# Fitting a nanobody to a polyketide cyclase family protein

How does a binder cover a greasy surface that has charges scattered through it? That was the problem posed by this target, a polyketide cyclase/dehydrase/lipid transport protein from Pseudonocardiaceae. Its helices and strands offered aromatic and aliphatic side chains alongside arginines and hydroxyl groups, which need polar partners when buried.

Every structure and every shift in binding described here was computed, and none was checked by measurement.

The target sequence: MDEFLPKWDFNEVHRITIGAPREAVMRAAMEVTWSDVPLAQLLMKLTRNDMTTYRRILGDIKQLLGKDEQEIVFGGIGSPNGTPELDPPGSASFRAFAEPGCRKTVMNVRYEGGVLSTETRVKATDEKTRRDFRVYWLFIRYGSGFIRRAVLSAIRRRVRRDLRNHTRSEG

The starting nanobody: EVQLVESGGGLVQAGGSLRLSCAASGSIFFILIMGWYRQAPGKQRVVVASILLLGIAIYSNSVKGRFTISRDNAKNTVYLQMNSLKPEDTAVYYCWLPDVFFFDYWGQGTQVTVSS

Predicted complex (target, then binder):
Amino acid sequence: MDEFLPKWDFNEVHRITIGAPREAVMRAAMEVTWSDVPLAQLLMKLTRNDMTTYRRILGDIKQLLGKDEQEIVFGGIGSPNGTPELDPPGSASFRAFAEPGCRKTVMNVRYEGGVLSTETRVKATDEKTRRDFRVYWLFIRYGSGFIRRAVLSAIRRRVRRDLRNHTRSEG
Amino acid sequence: EVQLVESGGGLVQAGGSLRLSCAASGSIFFILIMGWYRQAPGKQRVVVASILLLGIAIYSNSVKGRFTISRDNAKNTVYLQMNSLKPEDTAVYYCWLPDVFFFDYWGQGTQVTVSS
């Protein structure tokens, strides 16, 4: 994730301990759906939002920037004039992008040392955009953080379920 | 893909009213906040109003008491009721939302022109 956005204006990190093989954790991260998140189910019913229950939370994100055995990185550039085309595509152009009035966002999911973590970084391309987003960040970061913790918990529950099923099959 | 479809702009006399709509569609989930920005000719884009998932609205000082933002969560639609319009409100109005992962989506903009 540093290769895409090594400097940022805002960030948020959440972690959860999951004692399991890396492959099982990262697979569960890519397979978890909104139906696995009880808080999301409740909010969908209360707000009459009936879409995306069976969509994979991370696995269906279109903004994939990179992936390896320990880390998945998502990111995008928000512009009022539409999504910019990077030429050439890749991390160097993402880092160098500086057209005014935009926000660059990257988010990872990383498993290391028994800990699954997610970090979001946001960098504005000019001062006005940064100031506007700061007010915003103050209002919404805690709601976003609560949802992210719920997603991490759902991943852990799915890992534990998957391992129990595997143990029964071998036992 | 996420798409934002805006409607309701146009030409109106000072003191008149317009209602803007913006519907979000596609693979977006948990729209925590939706909002409206505007950009007057030769000026920077500024926030007009925002509304949180639970209905708390935030307004810029220049529109308080005249504009009302609302949302229909079942349709993922945000509305901006603009009353007592002034020539200073002339601008392109942009619908905006970040998703739960802070990826931004913008509408193409709708022109509002208030004649004196």

Residues are numbered sequentially along each chain, with no antibody scheme. Each variant was built on the best design so far, the incumbent, and compared with it.

## The CDR1 and CDR3 loops

Carrying p.Phe29Leu + p.Phe102Leu, the binder was predicted to bind more strongly than the starting design. In CDR1, Leu29 kept the phenylalanine's contacts with target Trp34, Ala40 and Met44. In CDR3, Leu102 kept the backbone hydrogen bond to target Thr105 and the packing on Trp137, but traded Phe133, Ile140, Ser144 and Arg148 for Val122. The pair became the incumbent, though this comparison could not divide the credit.

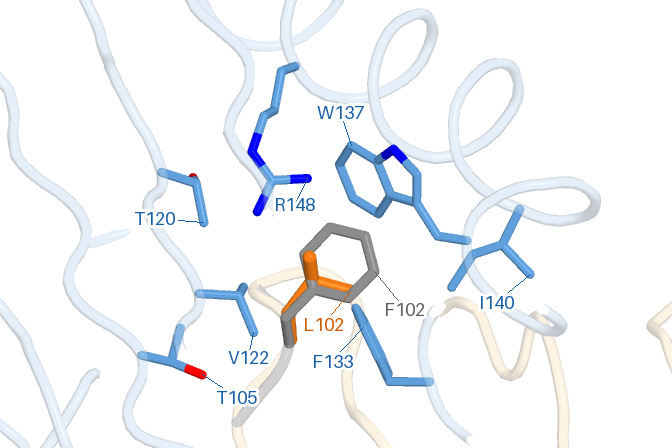
The p.Phe102Leu site with target Thr105, Val122 and Trp137, showing the old side chain in gray, the new in orange and target residues in blue. Here and below, any dashes link polar atoms that lie close in one sampled model; the discussion ignores those that don't recur across predictions.

The prediction for p.Leu32Thr + p.Phe103Trp was a setback. In CDR1, Leu32 had rested on target Ile140 and Ser144, whereas threonine only grazed Gly143. In CDR3, Trp103 reached the same target residues as phenylalanine, while binder Tyr105 lost its hydrogen bond to target Gln63. Lost nonpolar cover or the bulkier ring could have been responsible.

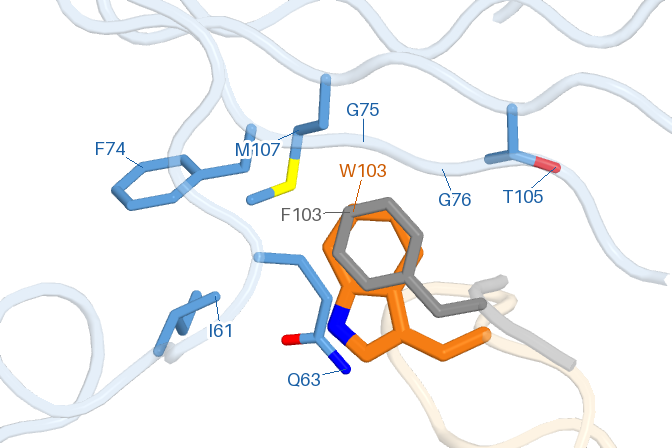
The p.Phe103Trp site with target Gln63, Phe74, Gly75 and Thr105.

For p.Leu102Phe alone, the computed call was worse. The restored ring left target Val122 and touched Thr120, Ile140, Ser144 and Arg148. This isolated leucine's advantage at binder position 102 and suggested that fit mattered more there than reach.

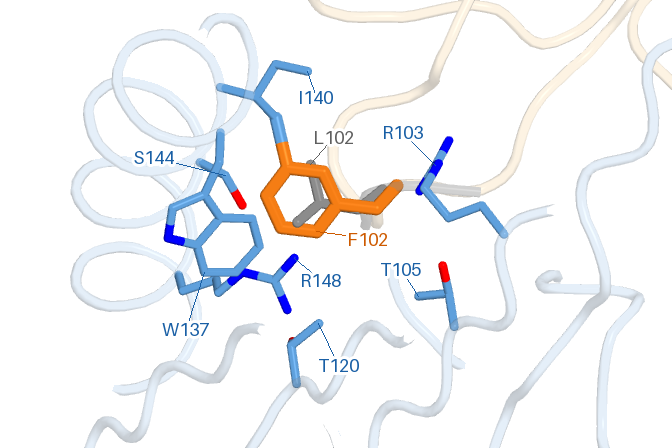
The p.Leu102Phe site with target Thr120, Trp137, Ile140 and Arg148.

With p.Ser50Val + p.Phe101Glu, expected binding fell far below the incumbent's, and no reliable pose emerged. Ser50 in CDR2 had hydrogen-bonded to target Tyr136, which a valine side chain cannot do. Phe101 in CDR3 had nestled among target Ile57, Leu58, Ile61 and Met107, poor company for a carboxylate. Either change might have been costly.

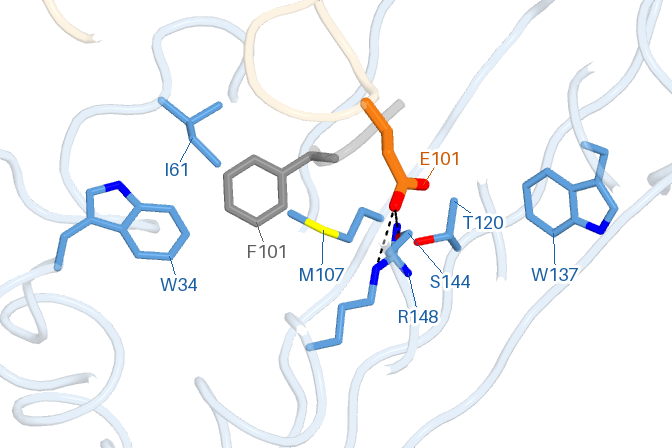
The p.Phe101Glu site with target Trp34, Ile61, Met107 and Arg148.

Computationally, p.Ile28Tyr + p.Leu32Ala compared unfavorably with the incumbent. Binder Ile28 had no persistent partner, and tyrosine merely brushed target Trp34 and Arg55. Ala32 gave up leucine's packing, and binder Ser50 and Trp96 stopped packing against target Tyr136. The new ring apparently offered little in return.

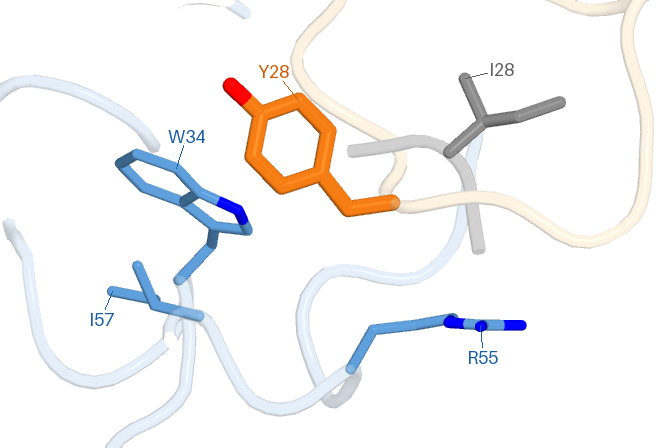
The p.Ile28Tyr site with target Trp34, Arg55 and Ile57, the old binder laid onto the new pose.

Carrying p.Leu102Tyr, the binder was probably weaker than the incumbent. Tyrosine added hydrogen bonds to target Glu12 and Ser144, but elsewhere binder Leu29, Leu32 and Val100 each lost some packing. As with phenylalanine, the ring may have been too bulky to let the loops settle.

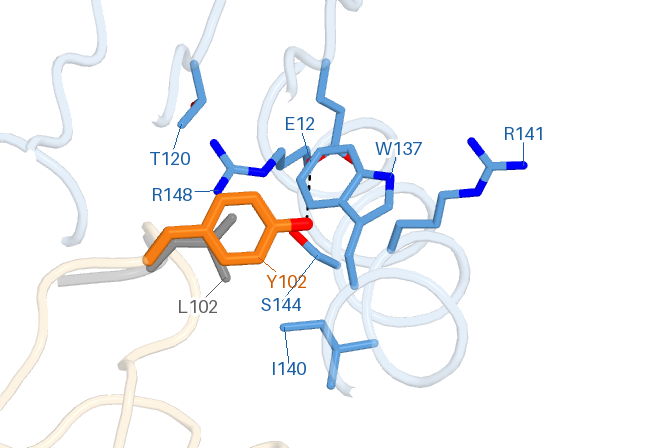
The p.Leu102Tyr site with target Glu12, Trp137, Ile140 and Ser144.

The forecast for p.Ile33Pro + p.Phe101Met was a large setback, with no trustworthy pose. Ile33 in CDR1 had covered target Tyr136 and Ile140, and proline could have distorted that loop. Methionine kept binder position 101 nonpolar but lacked a rigid ring. The two effects could not be separated.

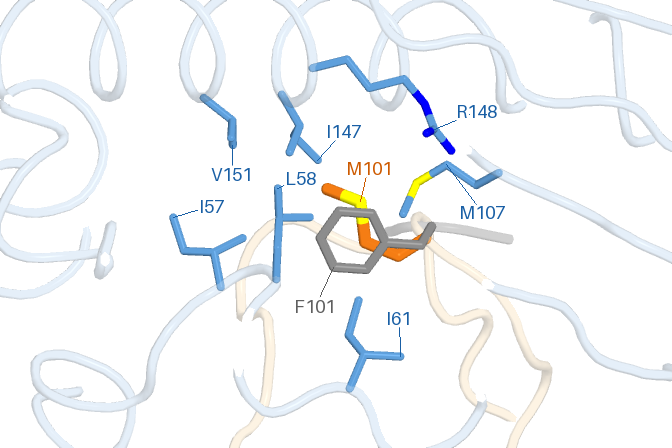
The p.Phe101Met site with target Ile57, Leu58, Ile61 and Met107.

## Around target Phe139, Ile140 and Arg103

For p.Leu52Ile, the modelled call was no difference. Both isomers lay against target Phe139 from CDR2, so branching seemed unimportant there. The incumbent stayed.

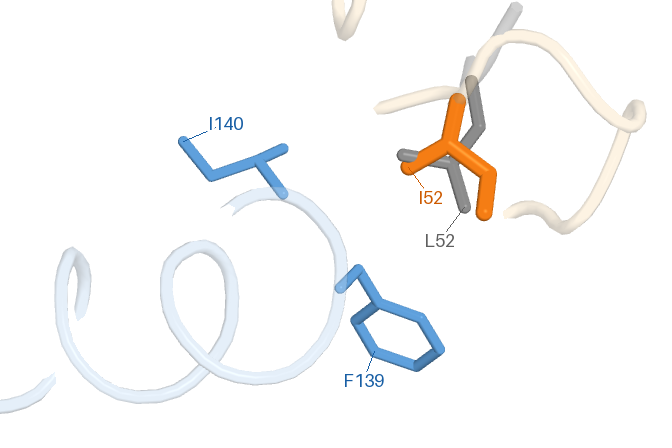
The p.Leu52Ile site with target Phe139 and Ile140.

We expected p.Ile33Leu + p.Asp104His to bind more weakly than the incumbent. Leu33 still covered target Tyr136 and Ile140. In CDR3, however, Asp104's salt bridge to target Arg103 gave way to histidine packing on Arg103 and Phe133. Losing the charge pair was a plausible cause, though not an isolated one.

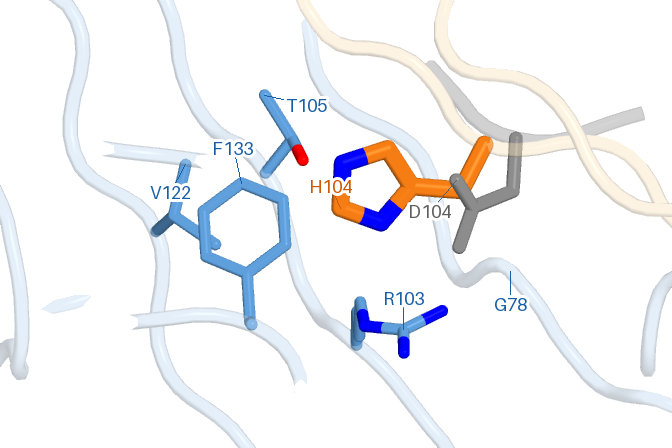
The p.Asp104His site with target Arg103 and Phe133.

In the calculations, p.Leu52Ala bound comparably to the incumbent and was not retained. Alanine hardly reached target Phe139, but binder Ile56 now packed there, and binder Tyr37 hydrogen-bonded to target Tyr136. These neighbors may have compensated.

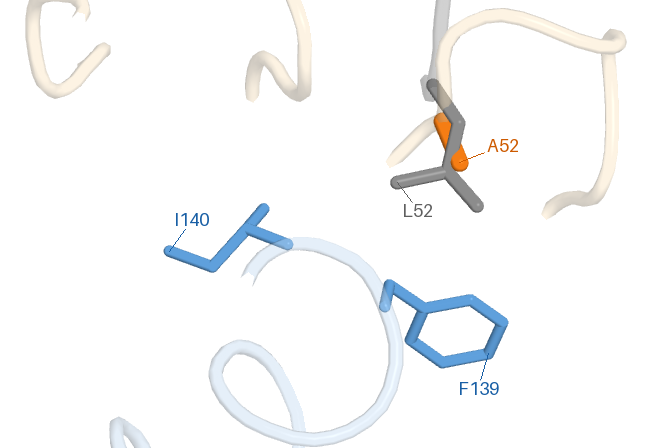
The p.Leu52Ala site with target Phe139 and Ile140.

## Around target Trp34 and Arg55

Carrying p.Leu29Asn + p.Phe30Ile, the binder was predicted to be stronger than the incumbent. Leu29 had packed on target Trp34, Ala40 and Met44, whereas asparagine only skimmed Arg55. Ile30 kept phenylalanine's contact with target Trp34, dropped Ala40, Leu43 and Ile147, and took over Met44. Perhaps a single compact side chain suited this helical patch, although the contacts alone did not explain the gain. Both replacements were carried forward.

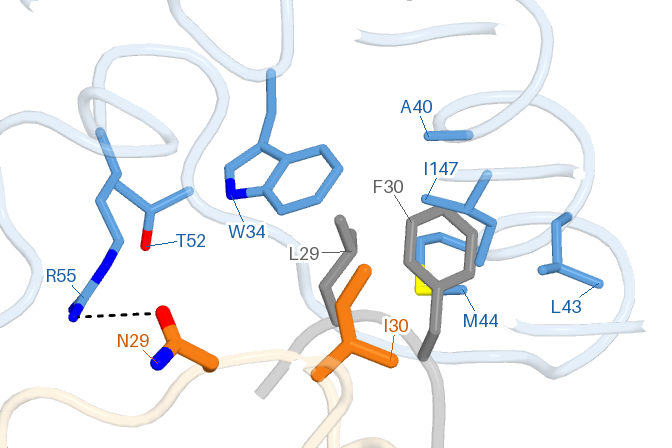
The p.Leu29Asn + p.Phe30Ile sites with target Trp34, Met44 and Arg55.

The prediction for p.Val100Ile + p.Asp104Asn was a large setback. In CDR3, Ile100 kept valine's contacts with target Ile147 and Arg148 and added Trp34. Asn104, close to aspartate in shape but uncharged, lost the salt bridge and scarcely met target Arg103. That again pointed to the charge, though crowding by isoleucine remained possible.

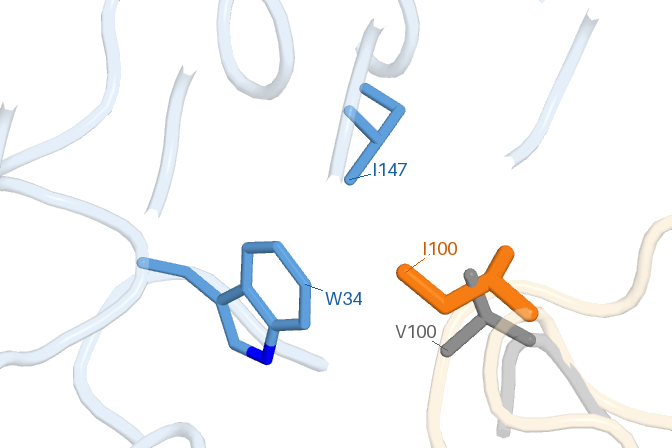
The p.Val100Ile site with target Trp34 and Ile147.

For p.Ser27Lys + p.Leu53Val, the computed call was worse. In CDR1, lysine turned serine's glancing contact with target Arg55 into packing and a backbone hydrogen bond, but brought like charges close. In CDR2, Leu53 had covered target Leu43 and Thr47, while the shorter valine only grazed Thr47. Either could have hurt.

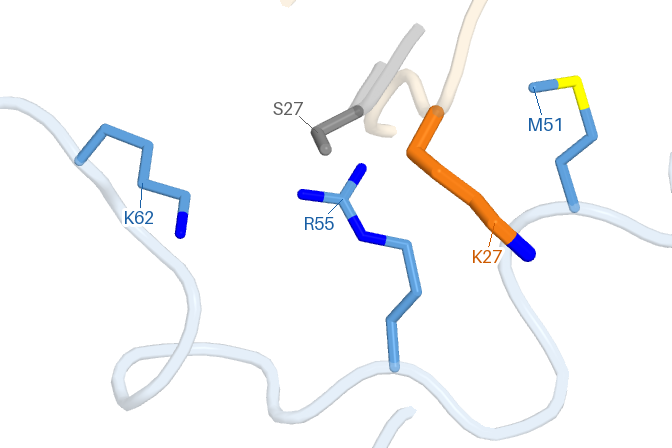
The p.Ser27Lys site with target Met51, Arg55 and Lys62.

## The target strands and their surroundings

With p.Leu32Gln + p.Phe103Tyr, we expected weaker binding than the incumbent's. Gln32 still met target Ile140, though with a more polar side chain. Tyr103 gave up target Phe74 and Thr105 and picked up Gly76. As in the Trp103 variant, binder Tyr105 lost its hydrogen bond to target Gln63, hinting that an enlarged ring disturbed this corner.

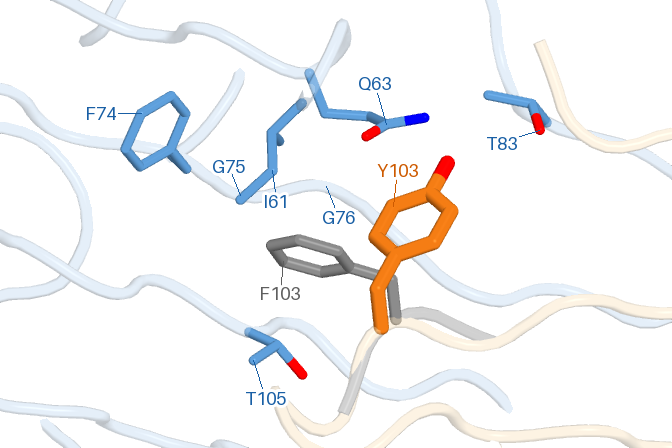
The p.Phe103Tyr site with target Gln63, Phe74, Gly75 and Gly76.

Computationally, p.Pro98Val compared favorably with the incumbent and replaced it. Proline in CDR3 had only brushed target Arg103, and valine made no lasting contact. Yet binder Leu102 gained packing on target Thr120 and Val122, and binder Asp104 on target Arg103. The benefit was probably indirect, with a less constrained backbone letting the loop settle against the strands.

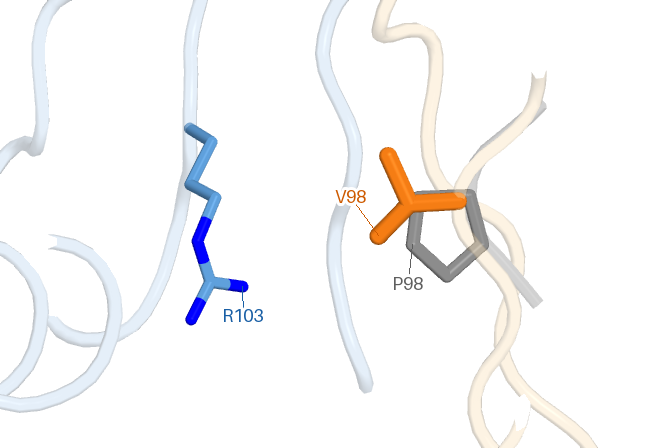
The p.Pro98Val site with target Arg103.

Carrying p.Leu102Gln, the binder was probably no different from the incumbent, which stayed. Glutamine kept leucine's contacts and added a hydrogen bond to target Glu12, perhaps offsetting the cost of burying an amide. Set beside phenylalanine and tyrosine, it suggested that modest size mattered more than polarity.

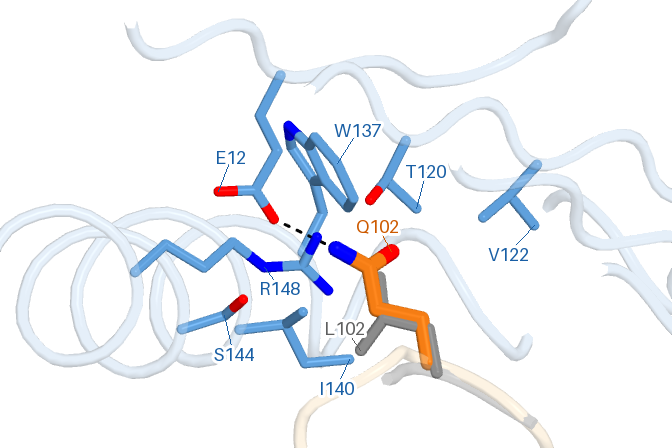
The p.Leu102Gln site with target Glu12, Thr120, Val122 and Trp137.

## The edge of CDR1

The forecast for p.Asn29Ile was a neutral change, and asparagine stayed. It had skimmed target Arg55, and isoleucine only skimmed Met51 and Arg55. With Ile30 in place, binder position 29 seemed too peripheral for polarity to matter.

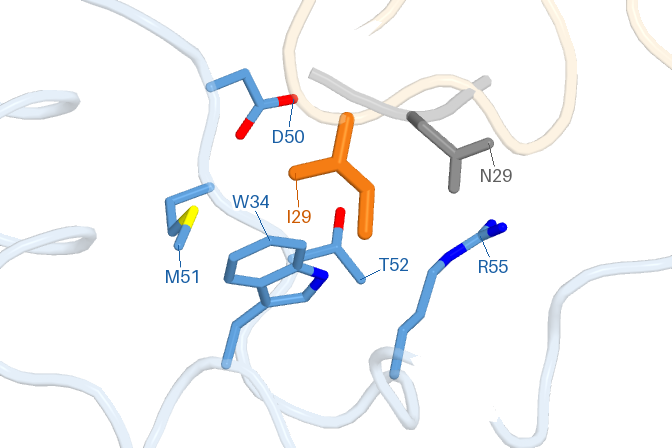
The p.Asn29Ile site with target Met51 and Arg55.

## What this target asks of a binder

The best design carried p.Phe29Asn + p.Phe30Ile + p.Pro98Val + p.Phe102Leu. It was predicted to bind far better than the start, with a confidently modelled interface.

Its sequence: EVQLVESGGGLVQAGGSLRLSCAASGSINIILIMGWYRQAPGKQRVVVASILLLGIAIYSNSVKGRFTISRDNAKNTVYLQMNSLKPEDTAVYYCWLVDVFLFDYWGQGTQVTVSS

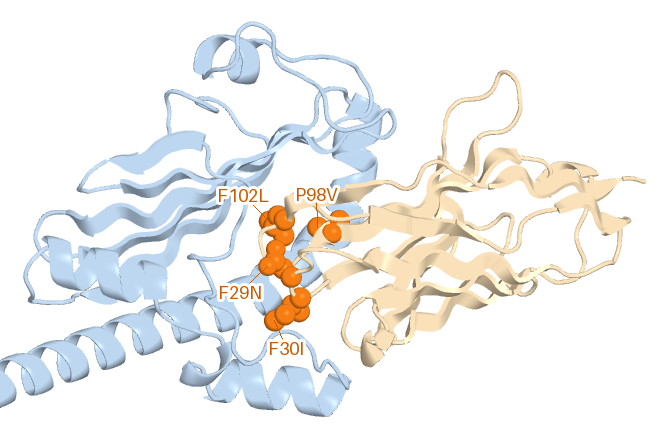
The whole final complex, with the target pale blue, the binder pale orange and side chains that differ from the start as orange spheres.

The predictions favored an interface centered on CDR3. Binder position 102 needed a medium, nonaromatic side chain, leucine or glutamine, between target Thr120, Val122, Trp137 and Ile140. Position 98 did better with valine than proline. On the less certain evidence of paired replacements, the models preferred binder Val100 against target Ile147, Phe101 against Ile57, Ile61 and Met107, Phe103 against Phe74, and an acidic Asp104 opposite Arg103.

With the same caveat, they favored aliphatic cover on the target's helices, from binder Ile30 on Trp34 and Met44, Leu32 and Ile33 near Ile140, and Leu53 on Leu43 and Thr47. The binder's Ser50 supplied a hydroxyl for target Tyr136, and positions 29 and 52 tolerated the alternatives tested singly.

The predictions argued against aromatic rings at binder position 102 and, more tentatively, against replacing Phe101, enlarging Phe103 or removing Asp104's charge. They also gave no reason to chase extra contacts, since added hydrogen bonds and packing often came with no predicted gain.